# Side-chain substitutions in a minibinder against CheX

The target is the chemotaxis signal relay system protein CheX from Rhodobacterales.

Target sequence: MDDVLKLPETMDVARARTLFDDLFRRRGTPLTIDASRVEKASALAVEVMVASARQWRSDGISFAIAPMSDAMLETCGGLGLDPGTFMPAHAPIAKEGGAR

Starting binder sequence: MKIKKKKLSKKDKKELKEAEEFLKKFIEITSEITGLSRAEIENIFKTSDEKKALKLAKKLSKKQRSLFLDTFEFYKKIKKKIKKKIKK

The predicted pose of the binder on its target:
Amino acid sequence: MDDVLKLPETMDVARARTLFDDLFRRRGTPLTIDASRVEKASALAVEVMVASARQWRSDGISFAIAPMSDAMLETCGGLGLDPGTFMPAHAPIAKEGGAR
Amino acid sequence: MKIKKKKLSKKDKKELKEAEEFLKKFIEITSEITGLSRAEIENIFKTSDEKKALKLAKKLSKKQRSLFLDTFEFYKKIKKKIKKKIKK
């Protein structure tokens, strides 16, 4: 069963630290983060989420932030980070060419 | 002065290794965002060198500086928490 972790409207520095503690505890299990309600995100919060996506990928375990909010995407863009690292499998459905 | 790890349980050794792996991702990302080398960032974060951190931060844009310093403090706090846990 996939856990879903729902983020609050404001992901300030303090909440980013709390998020890390929670993610560290959950490491090793599939995880989906629901960021749809995030209206304001600190750069550290985005960094925590990117670091987690990389760590889960390194572990070979499913990780996604879905849905994302416009505020999250805007913060990622301002930092020069690729939000595609948060997408499940990061592969669009439209590129399915597996007729073979 | 060194911190001894010889009395760590298998579970504590695993947790320490996992924390170090996870924290290394922050060094990587901070390097990507700021353009600073991983070696520079790693040295500053691992030694908790506030003087060097502040000096280096002045070279960064305001967005990059804020992230760099927040990450430095975050890294320091996590290191301290882990160190405290394994000393018990």

All structures and outcomes described here come from computation, and none has been measured experimentally.

## Design 1: Phe22Val and Ile78Thr

Phe22, in binder helix 1, lies against the target's Phe20, Phe24, Ala51, Ser52, Gln55 and Trp56. Ile78, in binder helix 4, also touches target Phe20. With valine and threonine in their places, affinity is estimated to be close to that of the starting sequence, which remains the working design.

Val22 reaches only target Phe20 and Gln55, while Thr78 still meets Phe20. The lost contacts do not explain why the cost is so small.

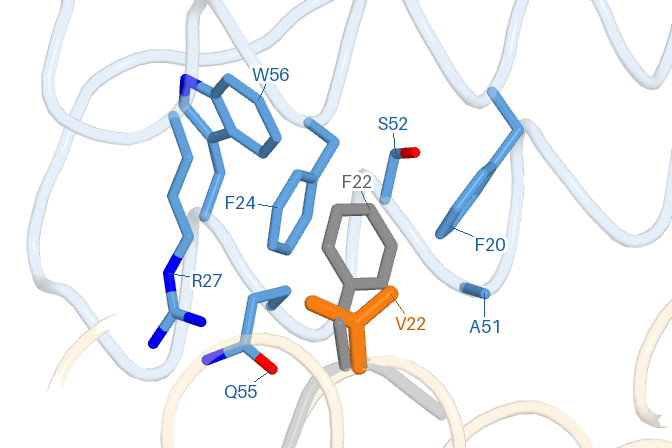
Phe22Val, with the old side chain in gray, the new one in orange, and target residues including Phe20, Phe24 and Gln55 in blue. In every panel, a dashed line is a polar contact in that particular model; the description keeps to bonds found in a majority of the models.

## Design 2: Glu15Phe and Glu18Leu

Both glutamates belong to helix 1 and touch target Phe24, and Glu18 also contacts target Arg27. Following these substitutions, the binder is predicted to bind as strongly as before, and neither is kept.

Phe15 rests on target Phe24, but Leu18 leaves that ring and retains only Arg27. Greater hydrophobicity here seems to buy little.

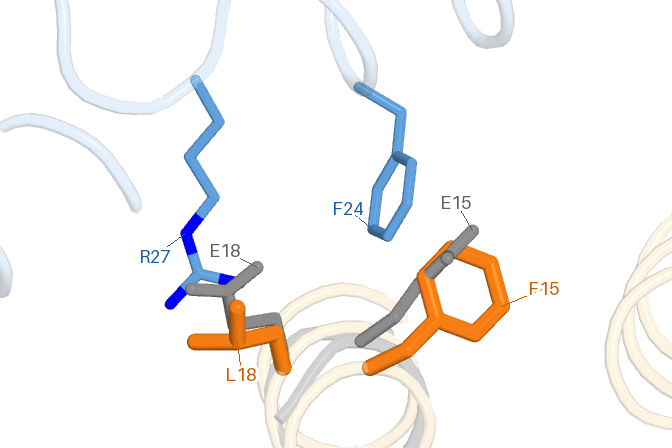
Glu18Leu and Glu15Phe beside target Phe24 and Arg27.

## Design 3: Ala19Tyr, Lys63Leu and Gln64Lys

Ala19 of helix 1 touches target Phe24. In helix 4, Lys63 hydrogen-bonds to the backbone of target Gly78, and Gln64 has no lasting contact. Once these substitutions are made, the binder is expected to grip the target more tightly, and this becomes the working design.

Tyr19 spans target Phe20 and Phe24, Leu63 settles against target Gly78 and Leu79, and Lys64 grazes the same pair. Binder Asp70 also gains contact with target Leu44. Better coverage of both nonpolar patches probably helps, although no single substitution can take the credit.

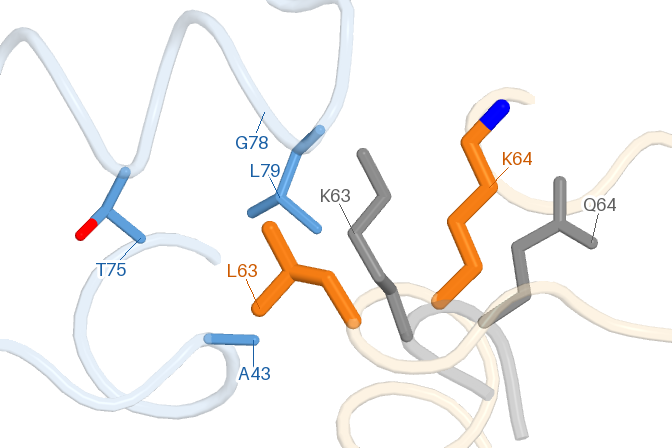
Lys63Leu and Gln64Lys near target Gly78 and Leu79.

## Design 4: Tyr19Phe and Thr71Asn

Tyr19 covers target Phe20 and Phe24, while Thr71 of helix 4 nestles against target Glu47 and hydrogen-bonds to it. The paired change is predicted to hurt binding severely and is discarded.

Phe19 retains both aromatic neighbors, and Asn71 keeps the hydrogen bond but not the close packing. Binder Asp70 loses target Val13 and Leu44, and binder Ile78 loses Phe20. Helix 4 may be seated less well, though either substitution could be responsible.

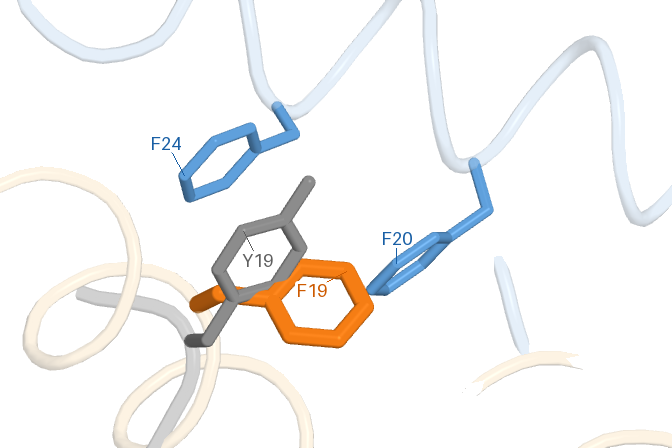
Tyr19Phe against target Phe20 and Phe24.

## Design 5: Glu15Ala, Phe22His and Ile33Val

Along helix 1, Glu15 touches target Phe24, Phe22 meets Phe20, Phe24, Ser52 and Gln55, and Ile33 meets Leu79 and Leu81. Per the model, these substitutions probably leave recognition of the target intact, and the working design is unchanged.

Ala15 only brushes target Phe24, and Val33 holds both leucines. His22 gives up Phe24 but adds Ala51 and a hydrogen bond to Ser52, so gains and losses may cancel.

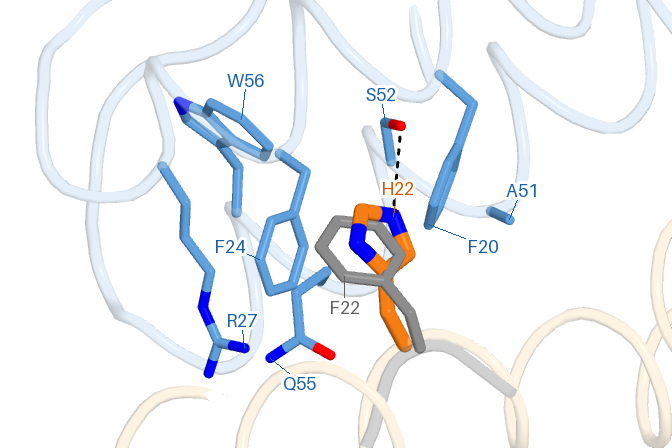
Phe22His among target Phe20, Phe24, Ala51, Ser52 and Gln55.

## Design 6: Tyr19Glu, Leu63Val and Phe74Met

Tyr19 and Leu63 cover the target's Phe20/Phe24 and Gly78/Leu79 patches, respectively. Phe74 of helix 4 sits against target Arg17, Phe20 and Leu44. This variant's affinity is estimated to be far lower than that of the working design, so it is set aside.

Met74 keeps the same neighbors, but Glu19 loses target Phe20 and Val63 scarcely reaches Leu79. Thinner packing at both patches, with a charge placed beside an aromatic ring, is a plausible cause.

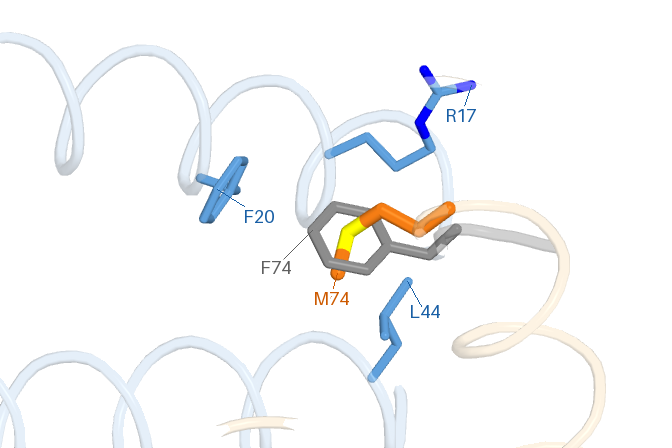
Phe74Met beside target Arg17, Phe20 and Leu44.

## Design 7: Phe22Tyr and Asp70Glu

Phe22 contacts target Phe20, Phe24, Ser52 and Gln55, and Asp70 of helix 4 touches target Val13 and Leu44. Following these substitutions, the binder is predicted to bind more strongly, and both enter the working design.

Tyr22 keeps the ring's contacts, adds target Ala51 and hydrogen-bonds to Ser52. Glu70, longer by a methylene group, hydrogen-bonds to the backbone of target Ala43 and Leu44. Each adds polar bonding without sacrificing packing, which probably explains their joint benefit.

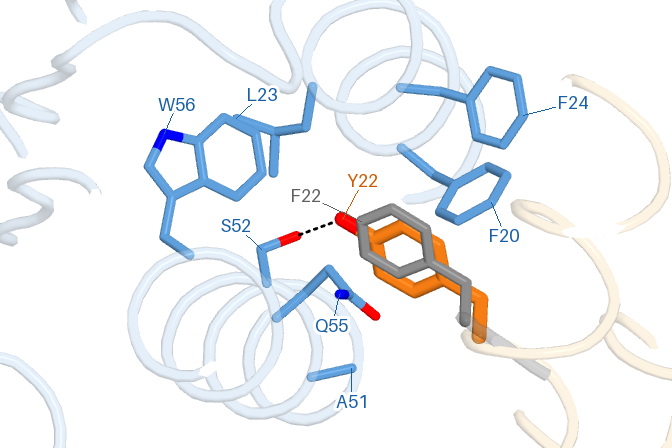
Phe22Tyr among target Phe20, Phe24, Ala51, Ser52 and Gln55.

## Design 8: Lys77Glu and Lys81Arg

In helix 4, Lys77 lies against the similarly charged target Arg17, and Lys81 forms a salt bridge with target Asp21. Once both are replaced, the binder is expected to grip about as tightly as the working design, which is retained.

Arg81 preserves the bridge. Glu77 removes the positive charge but hardly reaches Arg17, so any electrostatic relief may be offset by lost contact.

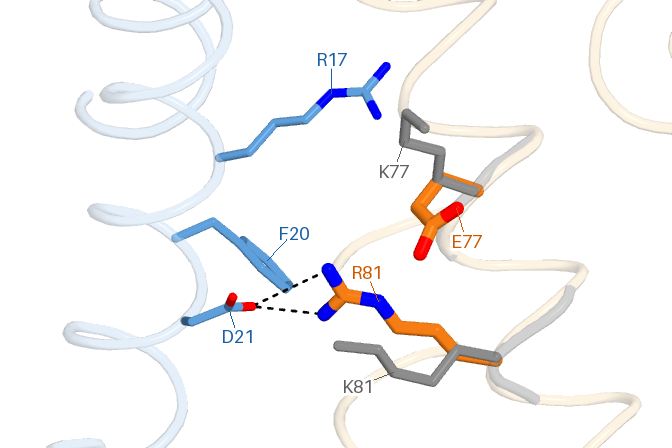
Lys81Arg and Lys77Glu near target Asp21 and Arg17.

## Design 9: Ser9Asn, Glu21Asp and Phe74Leu

Ser9 lies in a binder loop with no persistent target contact. Glu21 of helix 1 pairs with target Arg27, and Phe74 meets Arg17, Phe20 and Leu44. The combined change is computed to be neutral for binding and is not adopted.

Asn9 stays clear of the target, and Asp21 maintains the salt bridge. Leu74 loses Arg17 but holds Phe20 and Leu44, suggesting that its nonpolar neighbors matter most.

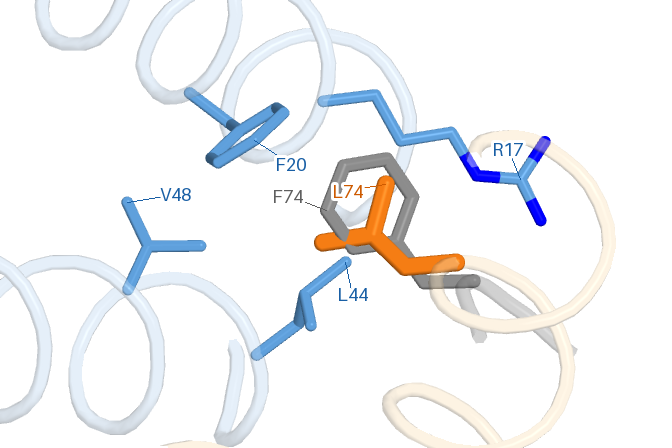
Phe74Leu beside target Arg17, Phe20 and Leu44.

## Design 10: Glu15Pro, Ile33Met and Leu67Gly

Glu15 touches target Phe24, Ile33 meets Leu79 and Leu81, and Leu67 of helix 4 meets Ala43 and Leu79. Per the model, these substitutions probably impair recognition greatly, and they are dropped.

The binder can no longer be placed reliably on the target, so its new contacts are unknown. Proline and glycine both tend to destabilize helices, and glycine also removes an interface side chain. Either may contribute, and Met33 cannot be judged separately.

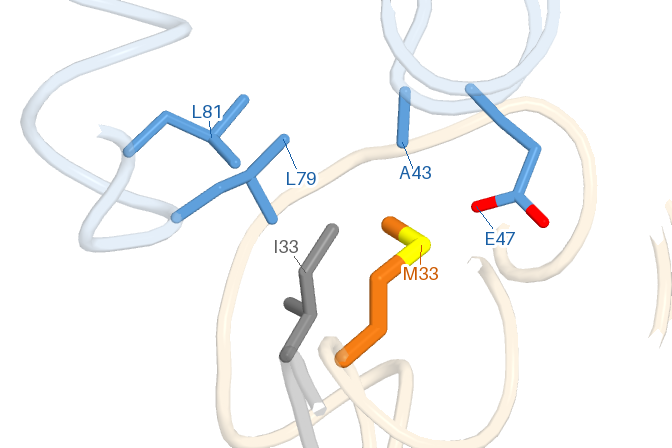
Ile33Met, with the variant laid onto the earlier design's pose, near target Leu79 and Leu81.

## Design 11: Thr30Lys and Phe74Trp

Thr30 of helix 1 hydrogen-bonds to target Glu47, and Phe74 lies against target Arg17, Phe20 and Leu44. The variant's affinity is estimated to be much lower than that of the working design, and it goes no further.

Lys30 forms a salt bridge with Glu47, and Trp74 additionally reaches target Val48. However, binder Glu70 loses its packing and hydrogen bond with target Leu44, and binder Ile29 loses Arg54. The larger side chains may crowd their neighbors out of position.

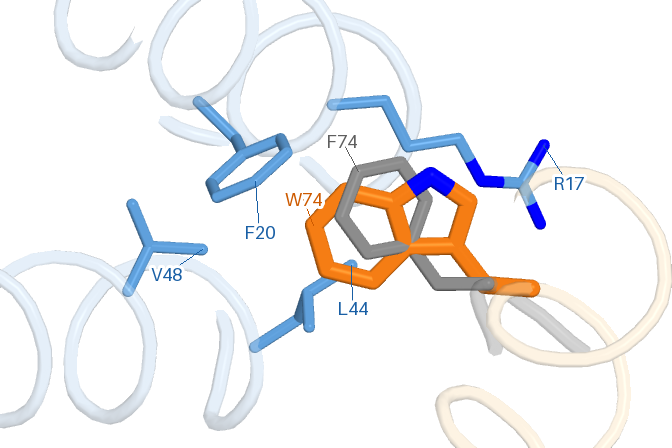
Phe74Trp among target Arg17, Phe20, Leu44 and Val48.

## Design 12: Tyr19Val and Glu70Trp

Tyr19 spans target Phe20 and Phe24, while Glu70 touches Val13 and Leu44 and bonds to the Ala43–Leu44 backbone. Following these substitutions, the binder is predicted to bind far more weakly, so neither is kept.

Val19 reaches only Phe24. Trp70 retains the nonpolar contacts but makes no backbone hydrogen bonds. Both losses probably count, since each undoes a feature gained in a favorable design.

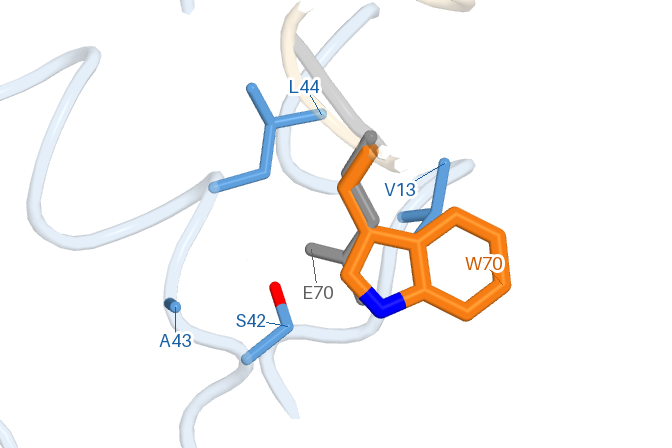
Glu70Trp near target Val13, Ala43 and Leu44.

## Design 13: Glu32Lys and Leu63Met

Glu32 of helix 1 forms a salt bridge with target Arg54, and Leu63 rests on target Gly78 and Leu79. Once these substitutions are made, the binder is expected to grip more loosely, and the working design stands.

Met63 keeps the same partners, whereas Lys32 puts a positive charge beside Arg54. Exchanging attraction for repulsion is the likelier cause.

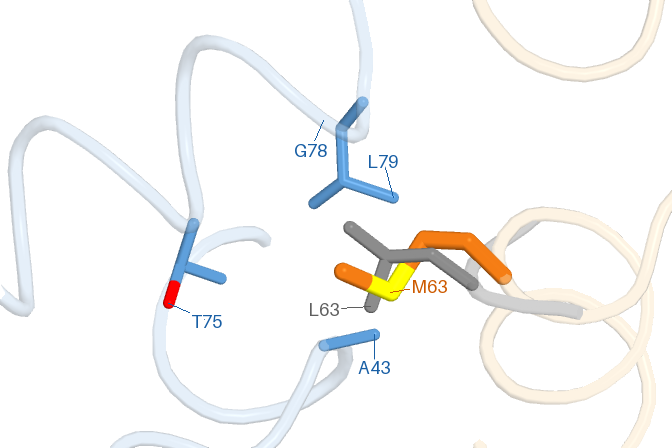
Leu63Met against target Gly78 and Leu79.

## Design 14: Glu18His and Phe74Leu

Glu18 touches target Phe24 and Arg27, and Phe74 meets Arg17, Phe20 and Leu44. This change is predicted to be neutral for binding and is not carried forward.

His18 retains both neighbors, and Leu74 again loses only Arg17. Position 18 apparently does not need a negative charge, despite the nearby arginine.

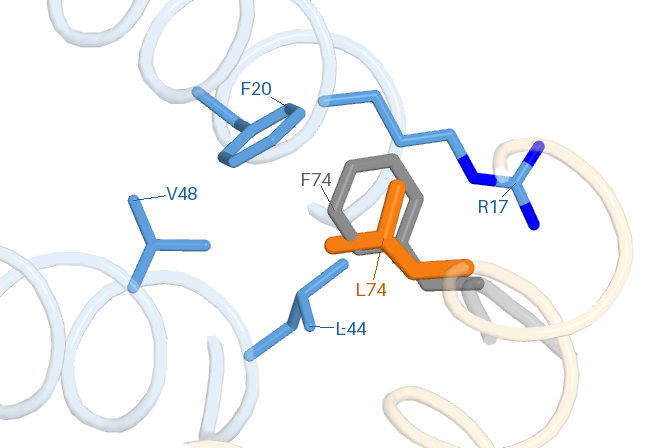
Phe74Leu with target Arg17, Phe20 and Leu44.

## Design 15: Lys25Ser, Glu32Gln and Lys64Gln

Lys25 of helix 1 lies along target Ala51, Arg54 and Gln55, hydrogen-bonding to the last. Glu32 pairs with target Arg54, and Lys64 grazes Gly78 and Leu79. Per the model, these substitutions probably impair recognition, and they are discarded.

Ser25 is almost out of reach of its partners, Gln32 loses the salt bridge, and Gln64 makes no lasting contact. The missing packing at 25 and charge at 32 are both plausible contributors.

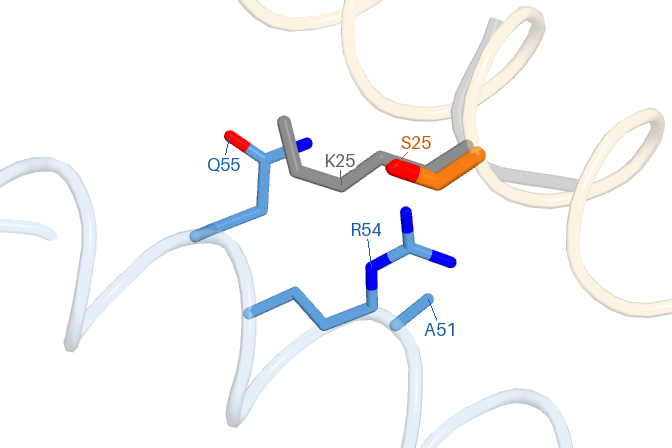
Lys25Ser near target Ala51, Arg54 and Gln55.

## Design 16: Tyr19Phe and Thr30Asn

Tyr19 covers target Phe20 and Phe24, and Thr30 hydrogen-bonds to target Glu47. The variant's affinity is estimated to be far below that of the working design, which is retained.

Both new residues keep the old contacts, so these do not explain the drop. Tyr19Phe also appears in design 4, hinting that the hydroxyl matters, but both designs also replace a threonine beside Glu47 with asparagine.

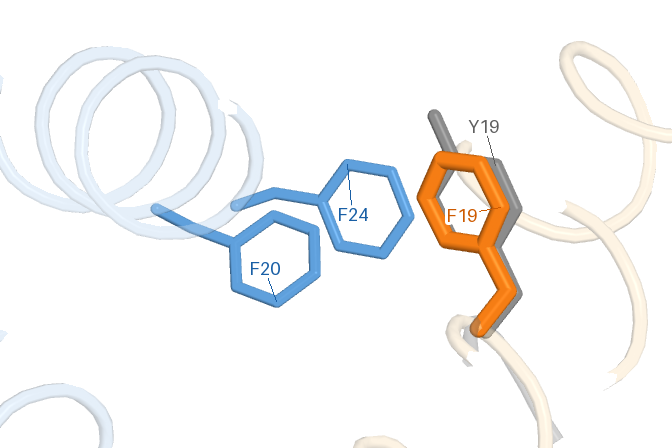
Tyr19Phe beside target Phe20 and Phe24.

## Design 17: Arg38Tyr, Lys46Asp and Phe74Leu

Arg38 and Lys46, in binder helix 2, have no persistent target contacts, while Phe74 meets target Arg17, Phe20 and Leu44. Following these substitutions, the binder is predicted to bind about as strongly as before, and none is adopted.

Tyr38 and Asp46 remain off the interface, presumably why they matter little. Leu74 still holds Phe20 and Leu44.

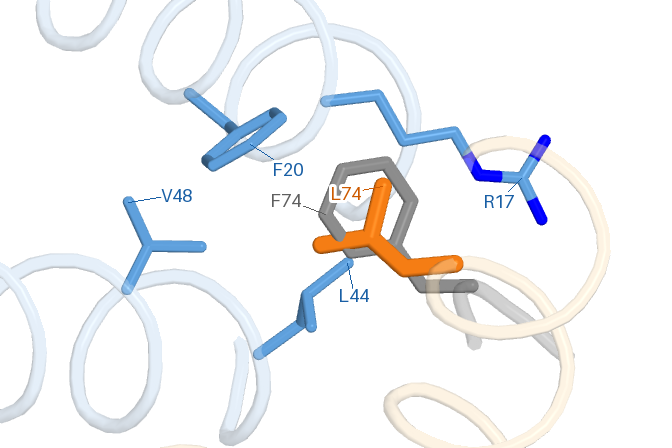
Phe74Leu near target Arg17, Phe20 and Leu44.

## Design 18: Ile29Leu and Leu63Val

Ile29 of helix 1 sits among target Glu47, Val50, Ala51 and Arg54, and Leu63 covers Gly78 and Leu79. Once both are replaced, the binder is expected to grip more loosely, so the working design is unchanged.

Leu29 keeps its neighbors, but Val63 loses target Gly78 and binder Tyr22 loses Ala51. As in design 6, valine may be too short for position 63, although the altered branching at 29 could also contribute.

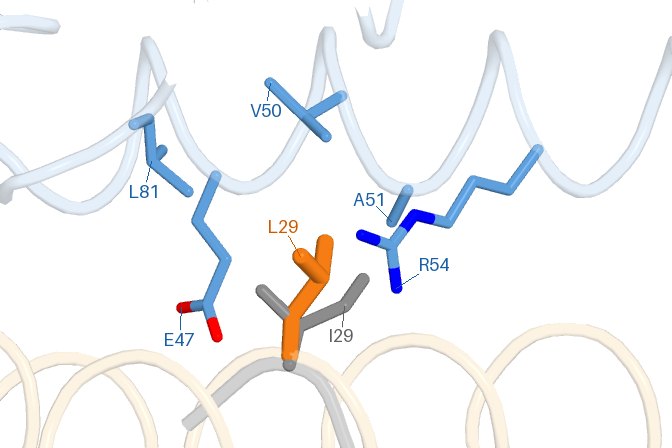
Ile29Leu among target Glu47, Val50, Ala51 and Arg54.

## Design 19: Lys25Leu and Phe74Leu

Lys25 lies along target Ala51, Arg54 and Gln55 and hydrogen-bonds to Gln55, while Phe74 meets Arg17, Phe20 and Leu44. The change is computed to be neutral for binding and is not kept.

Leu74 again gives up only Arg17. Leu25 loses the hydrogen bond but keeps the packing that serine could not, suggesting that the lysine contributes mainly through its hydrocarbon stem.

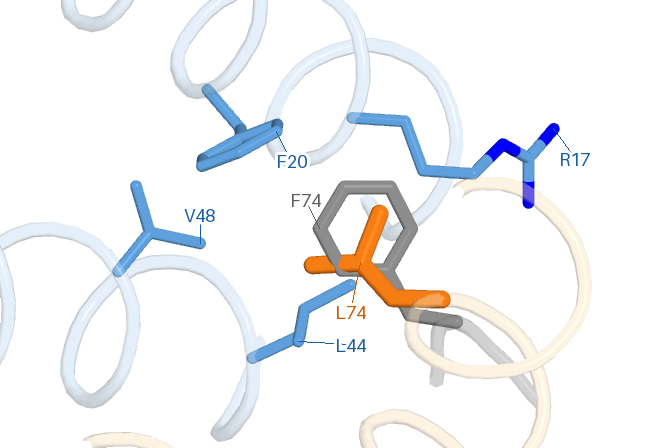
Phe74Leu alongside target Arg17, Phe20 and Leu44.

## The resulting binder

The best overall is design 7, which carries Ala19Tyr, Phe22Tyr, Lys63Leu, Gln64Lys and Asp70Glu. It is predicted to bind more strongly than the starting sequence, and its interface is modelled with confidence.

Final binder sequence: MKIKKKKLSKKDKKELKEYEEYLKKFIEITSEITGLSRAEIENIFKTSDEKKALKLAKKLSKLKRSLFLETFEFYKKIKKKIKKKIKK

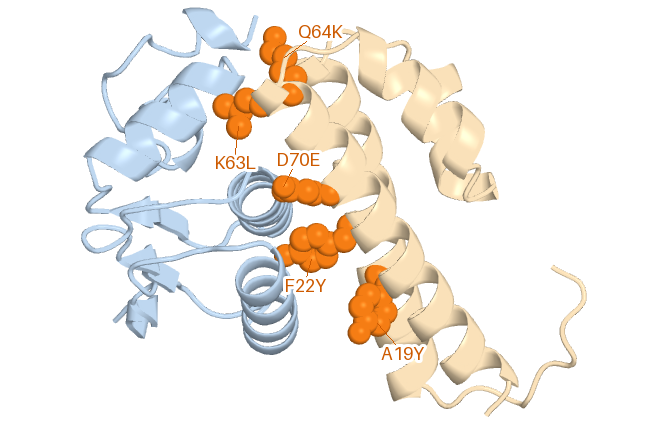
The final complex, with the target in pale blue, the binder in pale orange and the side chains that differ from the start as orange spheres.

## What CheX wants from a binder

The predictions favor nonpolar coverage from binder helices 1 and 4, supported by well-placed polar groups. Because substitutions are always combined, each preference is an inference.

Around target Phe20 and Phe24, they favor tyrosine at binder position 19, where every replacement accompanies a large predicted loss. Position 22 is more forgiving, with tyrosine offering both packing and a hydrogen bond to target Ser52. Position 74 suits phenylalanine or leucine. The unvaried Phe26 and the beta-branched Ile29 cover the target surface around Ala51, and position 25 appears to need a side chain long enough to lie there too.

Near target Leu79, the predictions favor leucine at 63, alongside nonpolar residues at 33 and 67. The favored polar residues are Glu70, reaching the target's Ala43–Leu44 backbone, Glu32, opposite Arg54, and the threonines at 30 and 71, beside Glu47.

Substitutions tried at binder positions 9, 18, 21, 38, 46, 77 and 81 make little predicted difference. The predictions argue against proline or glycine in the interface helices, short side chains at 19, 25 and 63, extra bulk at 30, 70 and 74, and a positive charge facing target Arg54 from position 32.